# Shaping an antibody against Cas2

A tryptophan sits on a helix at this site on Cas2, a CRISPR-associated endoribonuclease from Paenibacillaceae. Nearby are a proline, a methionine, tyrosines, arginines and several acidic residues. The binder is an antibody Fv, numbered sequentially along each chain.

Target sequence: MPGRRYYLVCYDIMEPRRWRQCYKLLHGYGERIQYSIFKCRLTEKQLAELRWKLVKVLNRDEDRLLITPIHPDDLSRIFLLNMPDITEDSQDSFVLV

Starting antibody: VH: QVQLQESGPGLVKPSETLSLTCSISGVSDDIPFFSWIRQSPGKGLEWIGYILRNGHANYNPSLKSRLTISVDTSKNQFSLKITSVTAADTAVYYCASEEMVGVTELVYWGQGTPVTVSS VL: EIVLTQSPATLSVSPGGRASLSCRASQSVDDDFSWYQQKPGQAPRLVIYGASSRATDISPRFSGSRSGTDFNLTISRMQSGDFAVYFCQQDYSYPYTFGQGTKLEIK

The two are predicted to dock like this:
């Protein structure tokens, strides 16, 4: 059964026009948590759609893209230092060491 | 607010190297691209190149063989070198950058520094 | 290399009037197109990006549009601070290029 999962989308883009296109695309699917990192909550269909759009924009020779799922059970294991609270949909998450 | 300021010699002899530095102040951690542009009466505004924080740079093909752009993240500076200069390199040189997030067009500009190539 | 041709070279407009500046690209640049304003002794200032979006703190009197490879900047109710040189720019294709400028002067 398709459900939504959290994904981190990390990118490194070497050209301003492609950077603008990539940023606009990702802003439609998730929220930016750092300079080149988005957190997205997507179904598998939405992930496939996003991946296809990004690959169409990116230069395969010089740009980089990493997409990794994050299981909900692993959100409490994320270590954050000077980061916005991104570990859940609710406010005031705290990183336990 | 990001602020940019060019510095370097205003007079360079022919065949020598033009060398400029752009100092960045304010909150700039989210700005990916830093650019050099020059302006001359003969050619108007001309894009020279850009650099990313990771050191990746792209250059105008007409200048590429003589051109180096570099970044020093520890000093929050980026620099421009043009070797083997001629009178055609006489211009006002600007450094510029986009706004912090979402707009990659050149929003922040330095005041410009005139460079004359003369013997 | 994409050539941007601006017209007219000089445009005279009375204060309170309306100015229309044109820029033609030698090929398609989609909406990767910007307008800059430059006053004497100053750096260029971004006015319009994405063909039609106003930059931060730019008056709604400034409007940009595209029809194919033809781009226009319109300034309504001209004020003293609007008389300057205007440049178009494409950042669609490497190398990025600027138009030669249109001088907007008081009639």

All structures and binding effects here are model predictions, and experiments might show something different. Each round mutates the baseline, the best design so far, and is compared with it.

## Round 1

With heavy-chain F33W and light-chain Y92D, does the binder become less sticky toward the target?

No, it is predicted to be about equally sticky, so the baseline stays. In CDR-H1, the larger ring keeps target P16 and W19 but exchanges M14 and E15 for R20. In CDR-L3, D92 only grazes target R17, which the tyrosine lay against and hydrogen-bonded through backbone. Light-chain D32 also loses its salt bridge to target R20. Gains and losses may cancel.

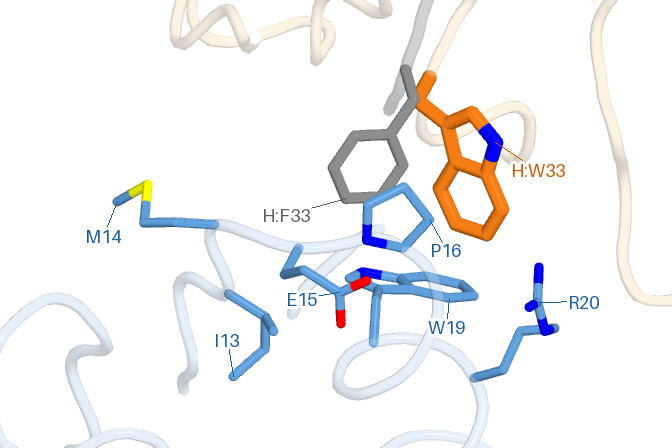
Heavy-chain F33W beside target M14, E15, P16, W19 and R20, with the old side chain gray, the new one orange and target residues blue. Here and below, any dashes link polar atoms that lie close in one sampled model; a bond that most other predictions lack is treated as absent in the text.

## Round 2

Are heavy-chain D30G and I31K, together, affinity-enhancing, affinity-reducing or affinity-neutral?

Affinity-enhancing, by prediction, and both enter the baseline. In CDR-H1, glycine gives up the salt bridge from D30 to target R32. Next door, an isoleucine that hardly reached target Y35 becomes a lysine paired with target D12. The new charge pair plausibly outweighs the old, though neither mutation is tested alone.

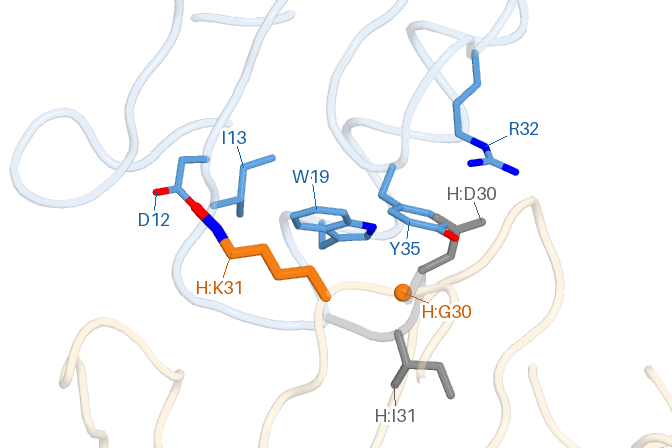
Heavy-chain D30G and I31K near target D12, W19, R32 and Y35.

## Round 3

Would heavy-chain G30R and G102L hurt how this binder sticks?

Yes, they are predicted to hurt badly, and both are dropped. In the baseline, G30 brushes target Y35, while G102 in CDR-H3 brushes target Y23 and R32. The variant has no reliable pose, so crowding by the larger side chains is only a guess.

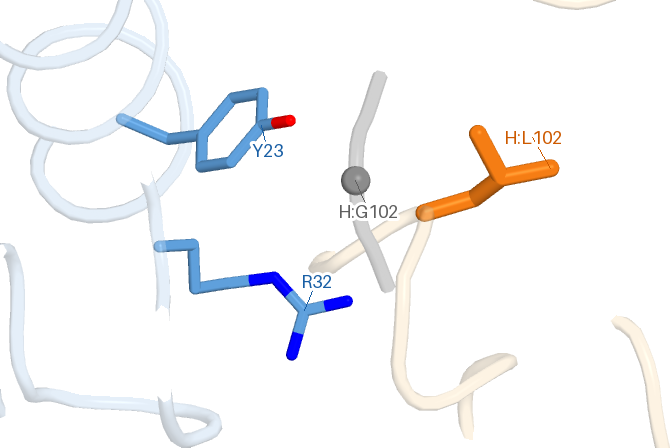
Heavy-chain G102L near target Y23 and R32, with the variant overlaid on the earlier design's pose.

## Round 4

What is the verdict on heavy-chain E98L: tighter, looser or the same binding?

Much tighter in the model, making this the new baseline. This CDR-H3 position trades a salt bridge with target R20 for nonpolar contact with target P16. Light-chain Y92 gains a hydrogen bond to target R17, while light-chain D91 loses a backbone hydrogen bond to R20. Other antibody acids already serve R20, so covering the proline ring with leucine is probably worth more than another charge.

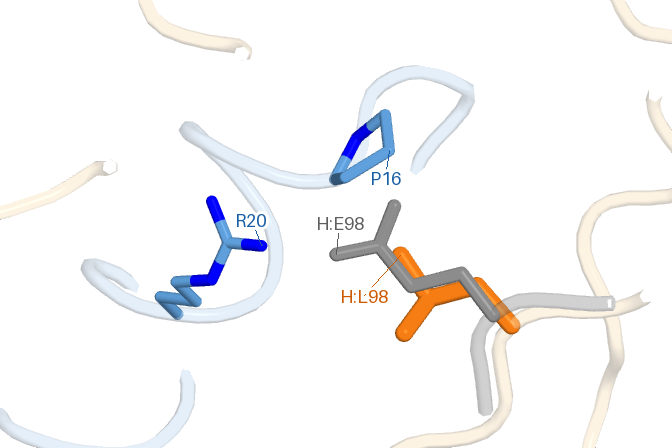
Heavy-chain E98L beside target P16 and R20.

## Round 5

Should the heavy-chain pair K31L and E99Q be avoided?

Yes, predicted binding drops sharply, and the baseline stands. Leucine cannot form the salt bridge to target D12 and merely skims Y35. Position 99 in CDR-H3 has no lasting target contact in either form. Heavy-chain P32 and F33 gain contact with target W19, but heavy-chain H56 leaves target E62 and heavy-chain L98 leaves P16. Losing the lysine may let the antibody shift.

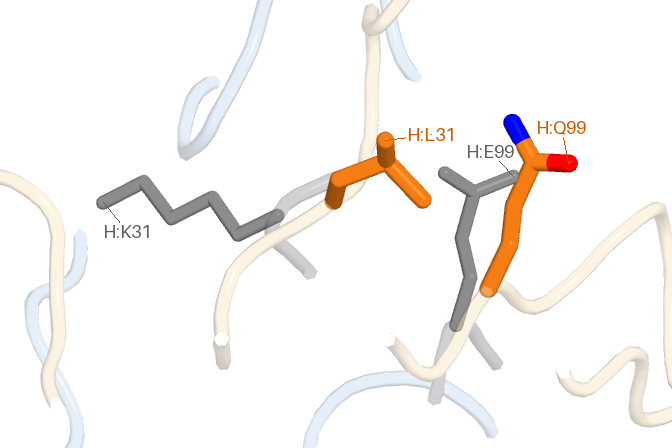
Heavy-chain K31L and E99Q, with the old binder overlaid on the new pose and no target residue near enough to draw.

## Round 6

Do heavy-chain K31Y and N54Y make the binder less sticky?

Yes, far less sticky by prediction, so neither is kept. Y31 rests against target W19 instead of pairing with D12. In CDR-H2, Y54 loses the asparagine's faint contact with target D12 and M14. As in round 5, heavy-chain H56 and L98 lose their partners, and added contact with W19 apparently cannot compensate.

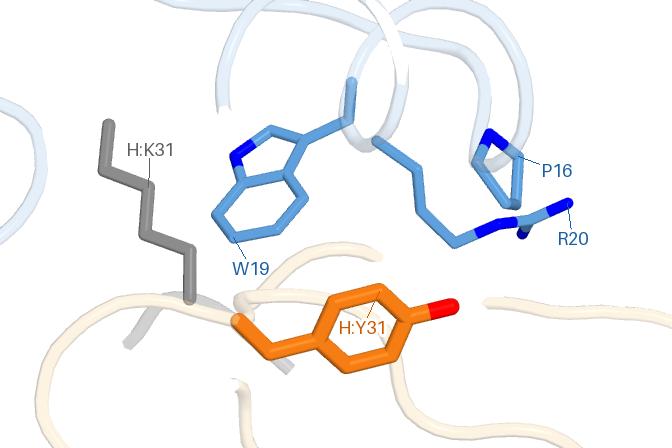
Heavy-chain K31Y near target P16, W19 and R20, with the old binder overlaid on the new pose.

## Round 7

How would you categorise heavy-chain Y50G with light-chain Y92S: affinity-enhancing, affinity-reducing or affinity-neutral?

Strongly affinity-reducing in the prediction; the baseline is unchanged. In CDR-H2, Y50 hydrogen-bonds to the backbone of target M14 and lies against P16, and glycine can replace neither contact. Serine removes the ring beside target R17. No dependable pose emerges, so the new contacts are unknown.

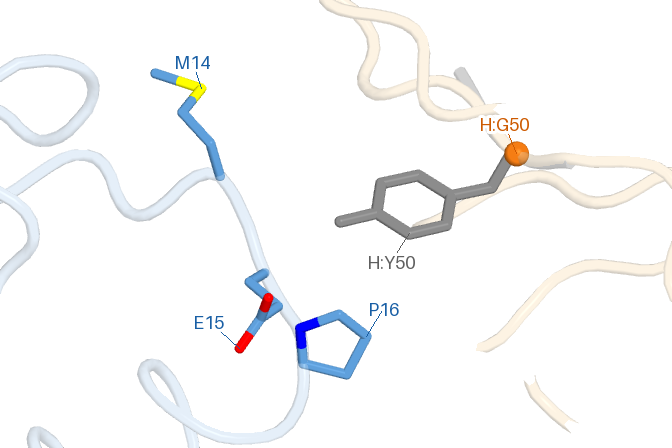
Heavy-chain Y50G near target M14, E15 and P16, with the variant overlaid on the earlier design's pose.

## Round 8

Would light-chain D32L hurt binding?

Yes, it is predicted to hurt, and the aspartate stays. In CDR-L1, D32 touches target R17 and forms a salt bridge with R20. Leucine touches both arginines but balances neither charge. With only one mutation involved, this is good evidence that the position prefers an acid to a nonpolar group of similar size.

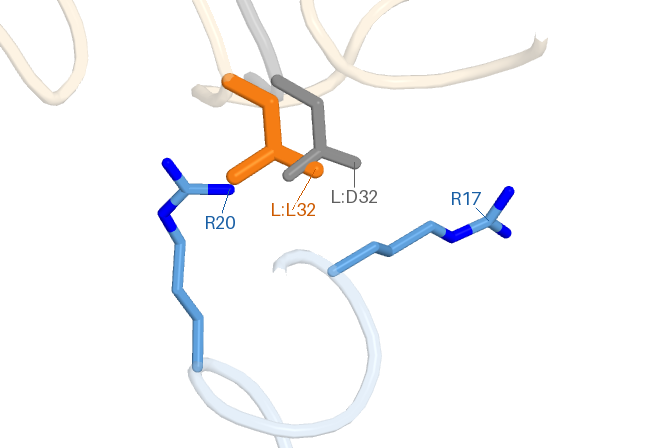
Light-chain D32L beside target R17 and R20.

## Round 9

Do heavy-chain L52V and light-chain Y92S give tighter, looser or the same binding?

About the same, as computed, so the baseline holds. The shorter valine in CDR-H2 scarcely reaches target M14, which leucine lay against. S92 lacks the ring but has a backbone hydrogen bond to target R17. Since Y92S is tolerated here, Y50G becomes the likelier cause of the drop in round 7.

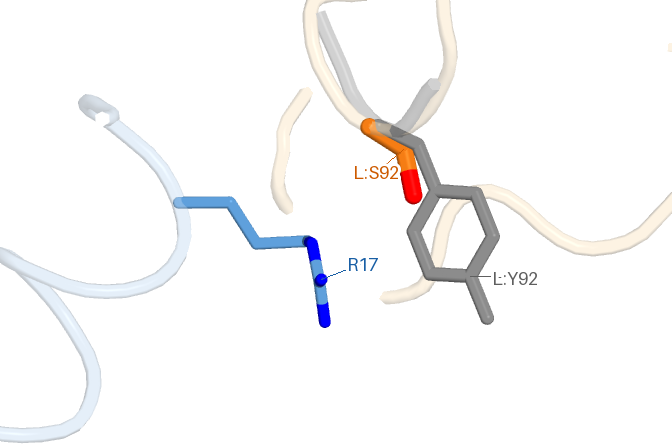
Light-chain Y92S beside target R17.

## Round 10

Should heavy-chain M100R with light-chain Y92K be avoided?

Yes, modelled binding falls steeply, and both are discarded. M100 in CDR-H3 normally nestles against target P16 and W19, and Y92 against R17. The variant cannot be placed with confidence. A charge on that nonpolar patch, or a lysine next to an arginine, could be responsible.

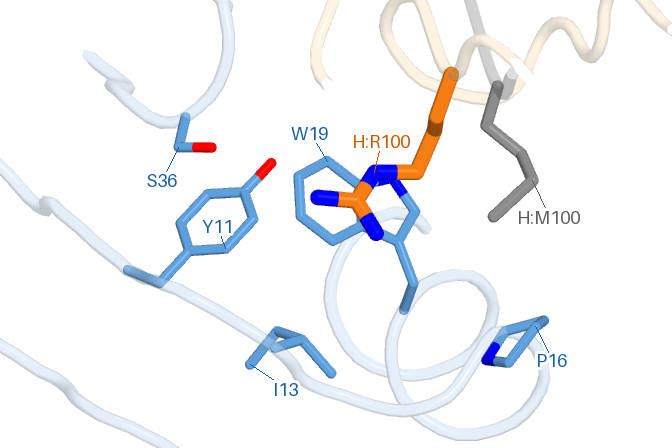
Heavy-chain M100R near target I13, P16 and W19, with the variant overlaid on the earlier design's pose.

## Round 11

With heavy-chain M100Y and light-chain D32G, does the binder become less sticky?

Yes, it is predicted to be less sticky, leaving the baseline in place. Y100 keeps target P16 and W19, reaches R20 and adds a backbone hydrogen bond to Y35. However, target R20 loses its salt bridges to light-chain D32 and D91 and heavy-chain E105. Light-chain D30 and D31 form replacements with the target's helix arginines, apparently not enough. Round 8 casts suspicion on D32G, although the tyrosine may contribute.

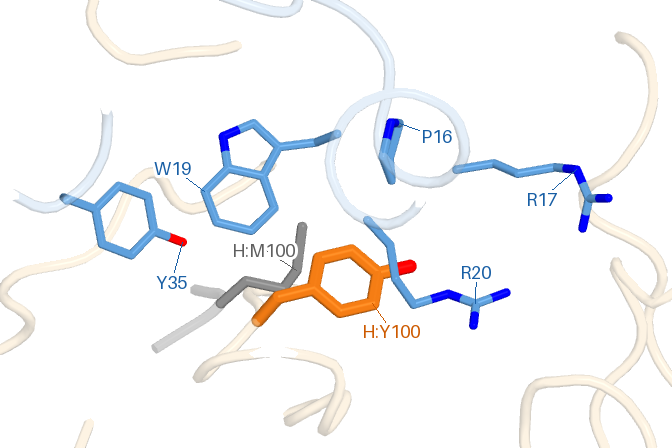
Heavy-chain M100Y among target P16, R17, W19, R20 and Y35.

## Round 12

Is light-chain D91Y plus Y94R affinity-enhancing, affinity-reducing or affinity-neutral?

Heavily affinity-reducing, the model predicts, so neither CDR-L3 mutation survives. Y91 gives up the salt bridge to target R20. R94 replaces the tyrosine's hydrogen bond and packing at target E15 with a salt bridge, but comes close to the like charge of target R18. Hydrogen bonds to target E62 and R17 also disappear. Making this loop more positive probably suits the arginine-rich helix poorly.

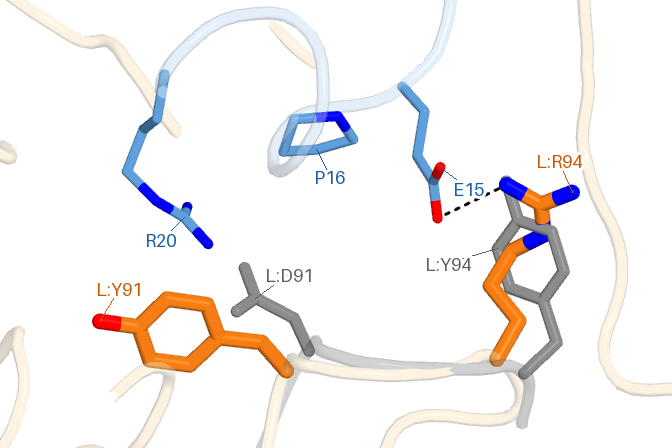
Light-chain Y94R and D91Y near target E15, P16 and R20.

## Round 13

Would heavy-chain G30A and Y50H hurt how the binder sticks?

Yes, they are expected to hurt, and the baseline remains. Alanine adds contact with target Y35, but histidine only grazes M14 and P16, losing the hydrogen bond to the M14 backbone. Light-chain Y92 and Y94 also lose hydrogen bonds to target R17 and E15. As round 7 suggests, position 50 may need tyrosine's reach.

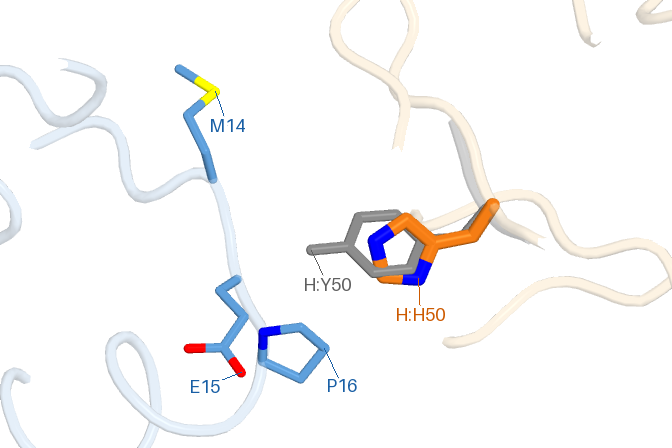
Heavy-chain Y50H beside target M14, E15 and P16.

## Round 14

What is the verdict on heavy-chain K31R with light-chain D91M: tighter, looser or the same?

Looser, by prediction, so both are set aside. Arginine preserves the salt bridge to target D12 and touches W19. Methionine trades the salt bridge at target R20 for contact with P16, and light-chain Y92 and Y94 again lose their hydrogen bonds. That trade resembles E98L, but here and in round 12, removing D91 accompanies a decline, making it the likelier cause.

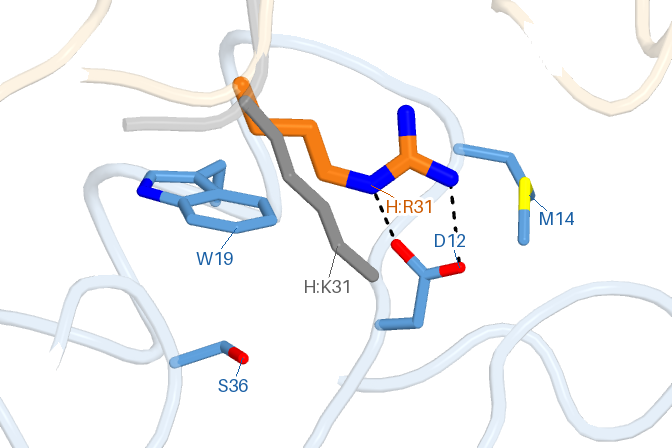
Heavy-chain K31R near target D12, M14 and W19.

## Round 15

Should heavy-chain L52N and G102R be avoided?

As a pair, yes: predicted binding drops a long way, and the baseline stays. Asparagine puts a polar group where leucine met target M14, and arginine adds bulk and positive charge near target R32. No trustworthy pose is available to separate these effects. Both replacements of G102 coincide with an uncertain pose, hinting that the loop needs glycine's small size or flexibility.

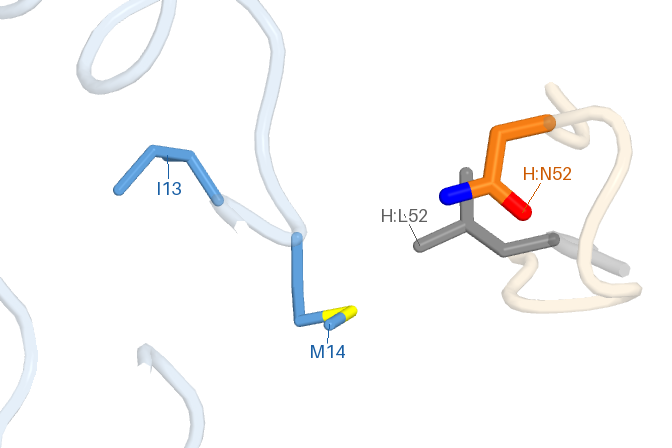
Heavy-chain L52N near target I13 and M14, with the variant overlaid on the earlier design's pose.

## Round 16

Do heavy-chain F34W and V101I leave the binder less sticky?

No, it is computed to be about as sticky, and neither is adopted. Position 34 in CDR-H1 makes no persistent target contact with either ring. In CDR-H3, isoleucine loses valine's marginal contact with target R32. Light-chain Y92 also loses its hydrogen bond to target R17, apparently at little cost.

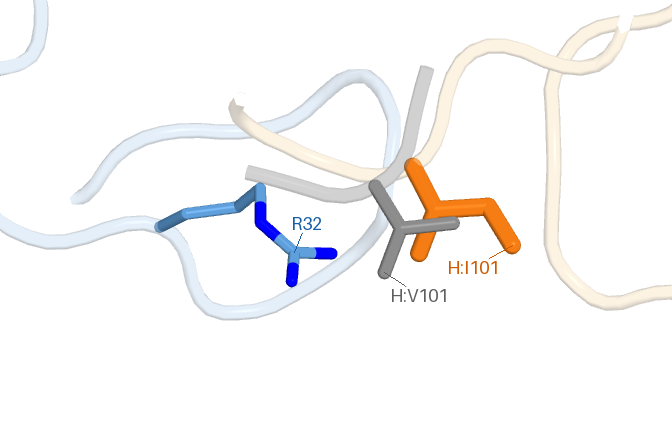
Heavy-chain V101I near target R32.

## Round 17

How would you categorise heavy-chain M100L with V101D: affinity-enhancing, affinity-reducing or affinity-neutral?

Affinity-enhancing in the prediction, and both join the baseline. Leucine keeps methionine's contacts with target P16 and W19. D101 gains a backbone hydrogen bond to target R32, while heavy-chain V103 loses contact with target Y23. An acid may suit the positive surroundings, though no salt bridge appears, and the two mutations cannot be credited separately.

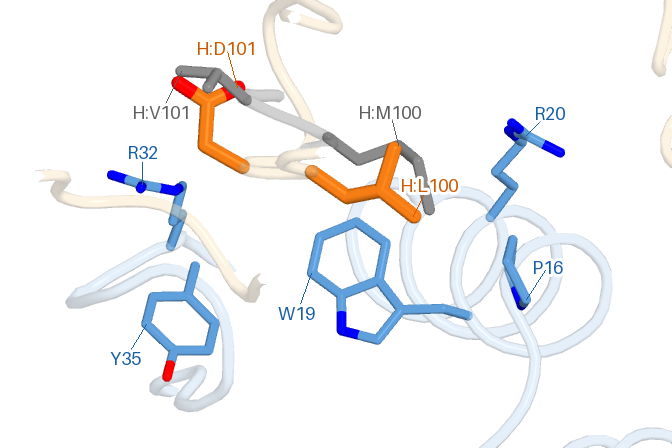
Heavy-chain M100L and V101D among target P16, W19, R20, R32 and Y35.

## The resulting antibody

The best design is the round 17 variant, carrying heavy-chain D30G, I31K, E98L, M100L and V101D with the original light chain. It is predicted to bind far better than the start, with a confidently modelled interface.

Final sequence: VH: QVQLQESGPGLVKPSETLSLTCSISGVSDGKPFFSWIRQSPGKGLEWIGYILRNGHANYNPSLKSRLTISVDTSKNQFSLKITSVTAADTAVYYCASLELDGVTELVYWGQGTPVTVSS VL: EIVLTQSPATLSVSPGGRASLSCRASQSVDDDFSWYQQKPGQAPRLVIYGASSRATDISPRFSGSRSGTDFNLTISRMQSGDFAVYFCQQDYSYPYTFGQGTKLEIK

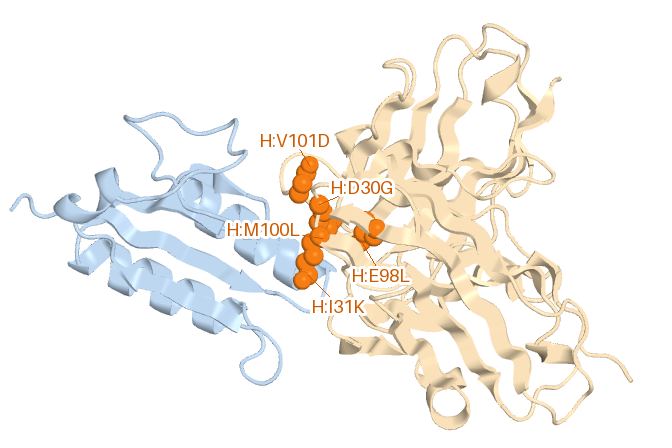
The whole final complex, with the target pale blue, the binder pale orange and side chains that differ from the start as orange spheres.

## What this target wants

The predictions favor nonpolar cover for target P16 and W19, supplied by heavy-chain L98 on the proline and L100 on both. Target R20 calls for acids, here light-chain D32 and D91 and heavy-chain E105. Target D12 favors a positive partner at heavy-chain 31, where lysine in the final model also hydrogen-bonds to the I13 backbone and lies against W19 and Y35.

Around these, the models favor heavy-chain Y50 for reaching the target M14 backbone. Heavy-chain H56, heavy-chain D101 and light-chain Y94 add hydrogen bonds to target E62, R32 and E15, respectively. Light-chain 92 appears more forgiving.

The predictions argue against removing light-chain D32 or D91, shrinking heavy-chain Y50, neutralising heavy-chain K31, enlarging heavy-chain G102 or adding positive charge near the target's arginines. Only E98L and D32L are tested alone, so the other preferences are inferred from paired mutations.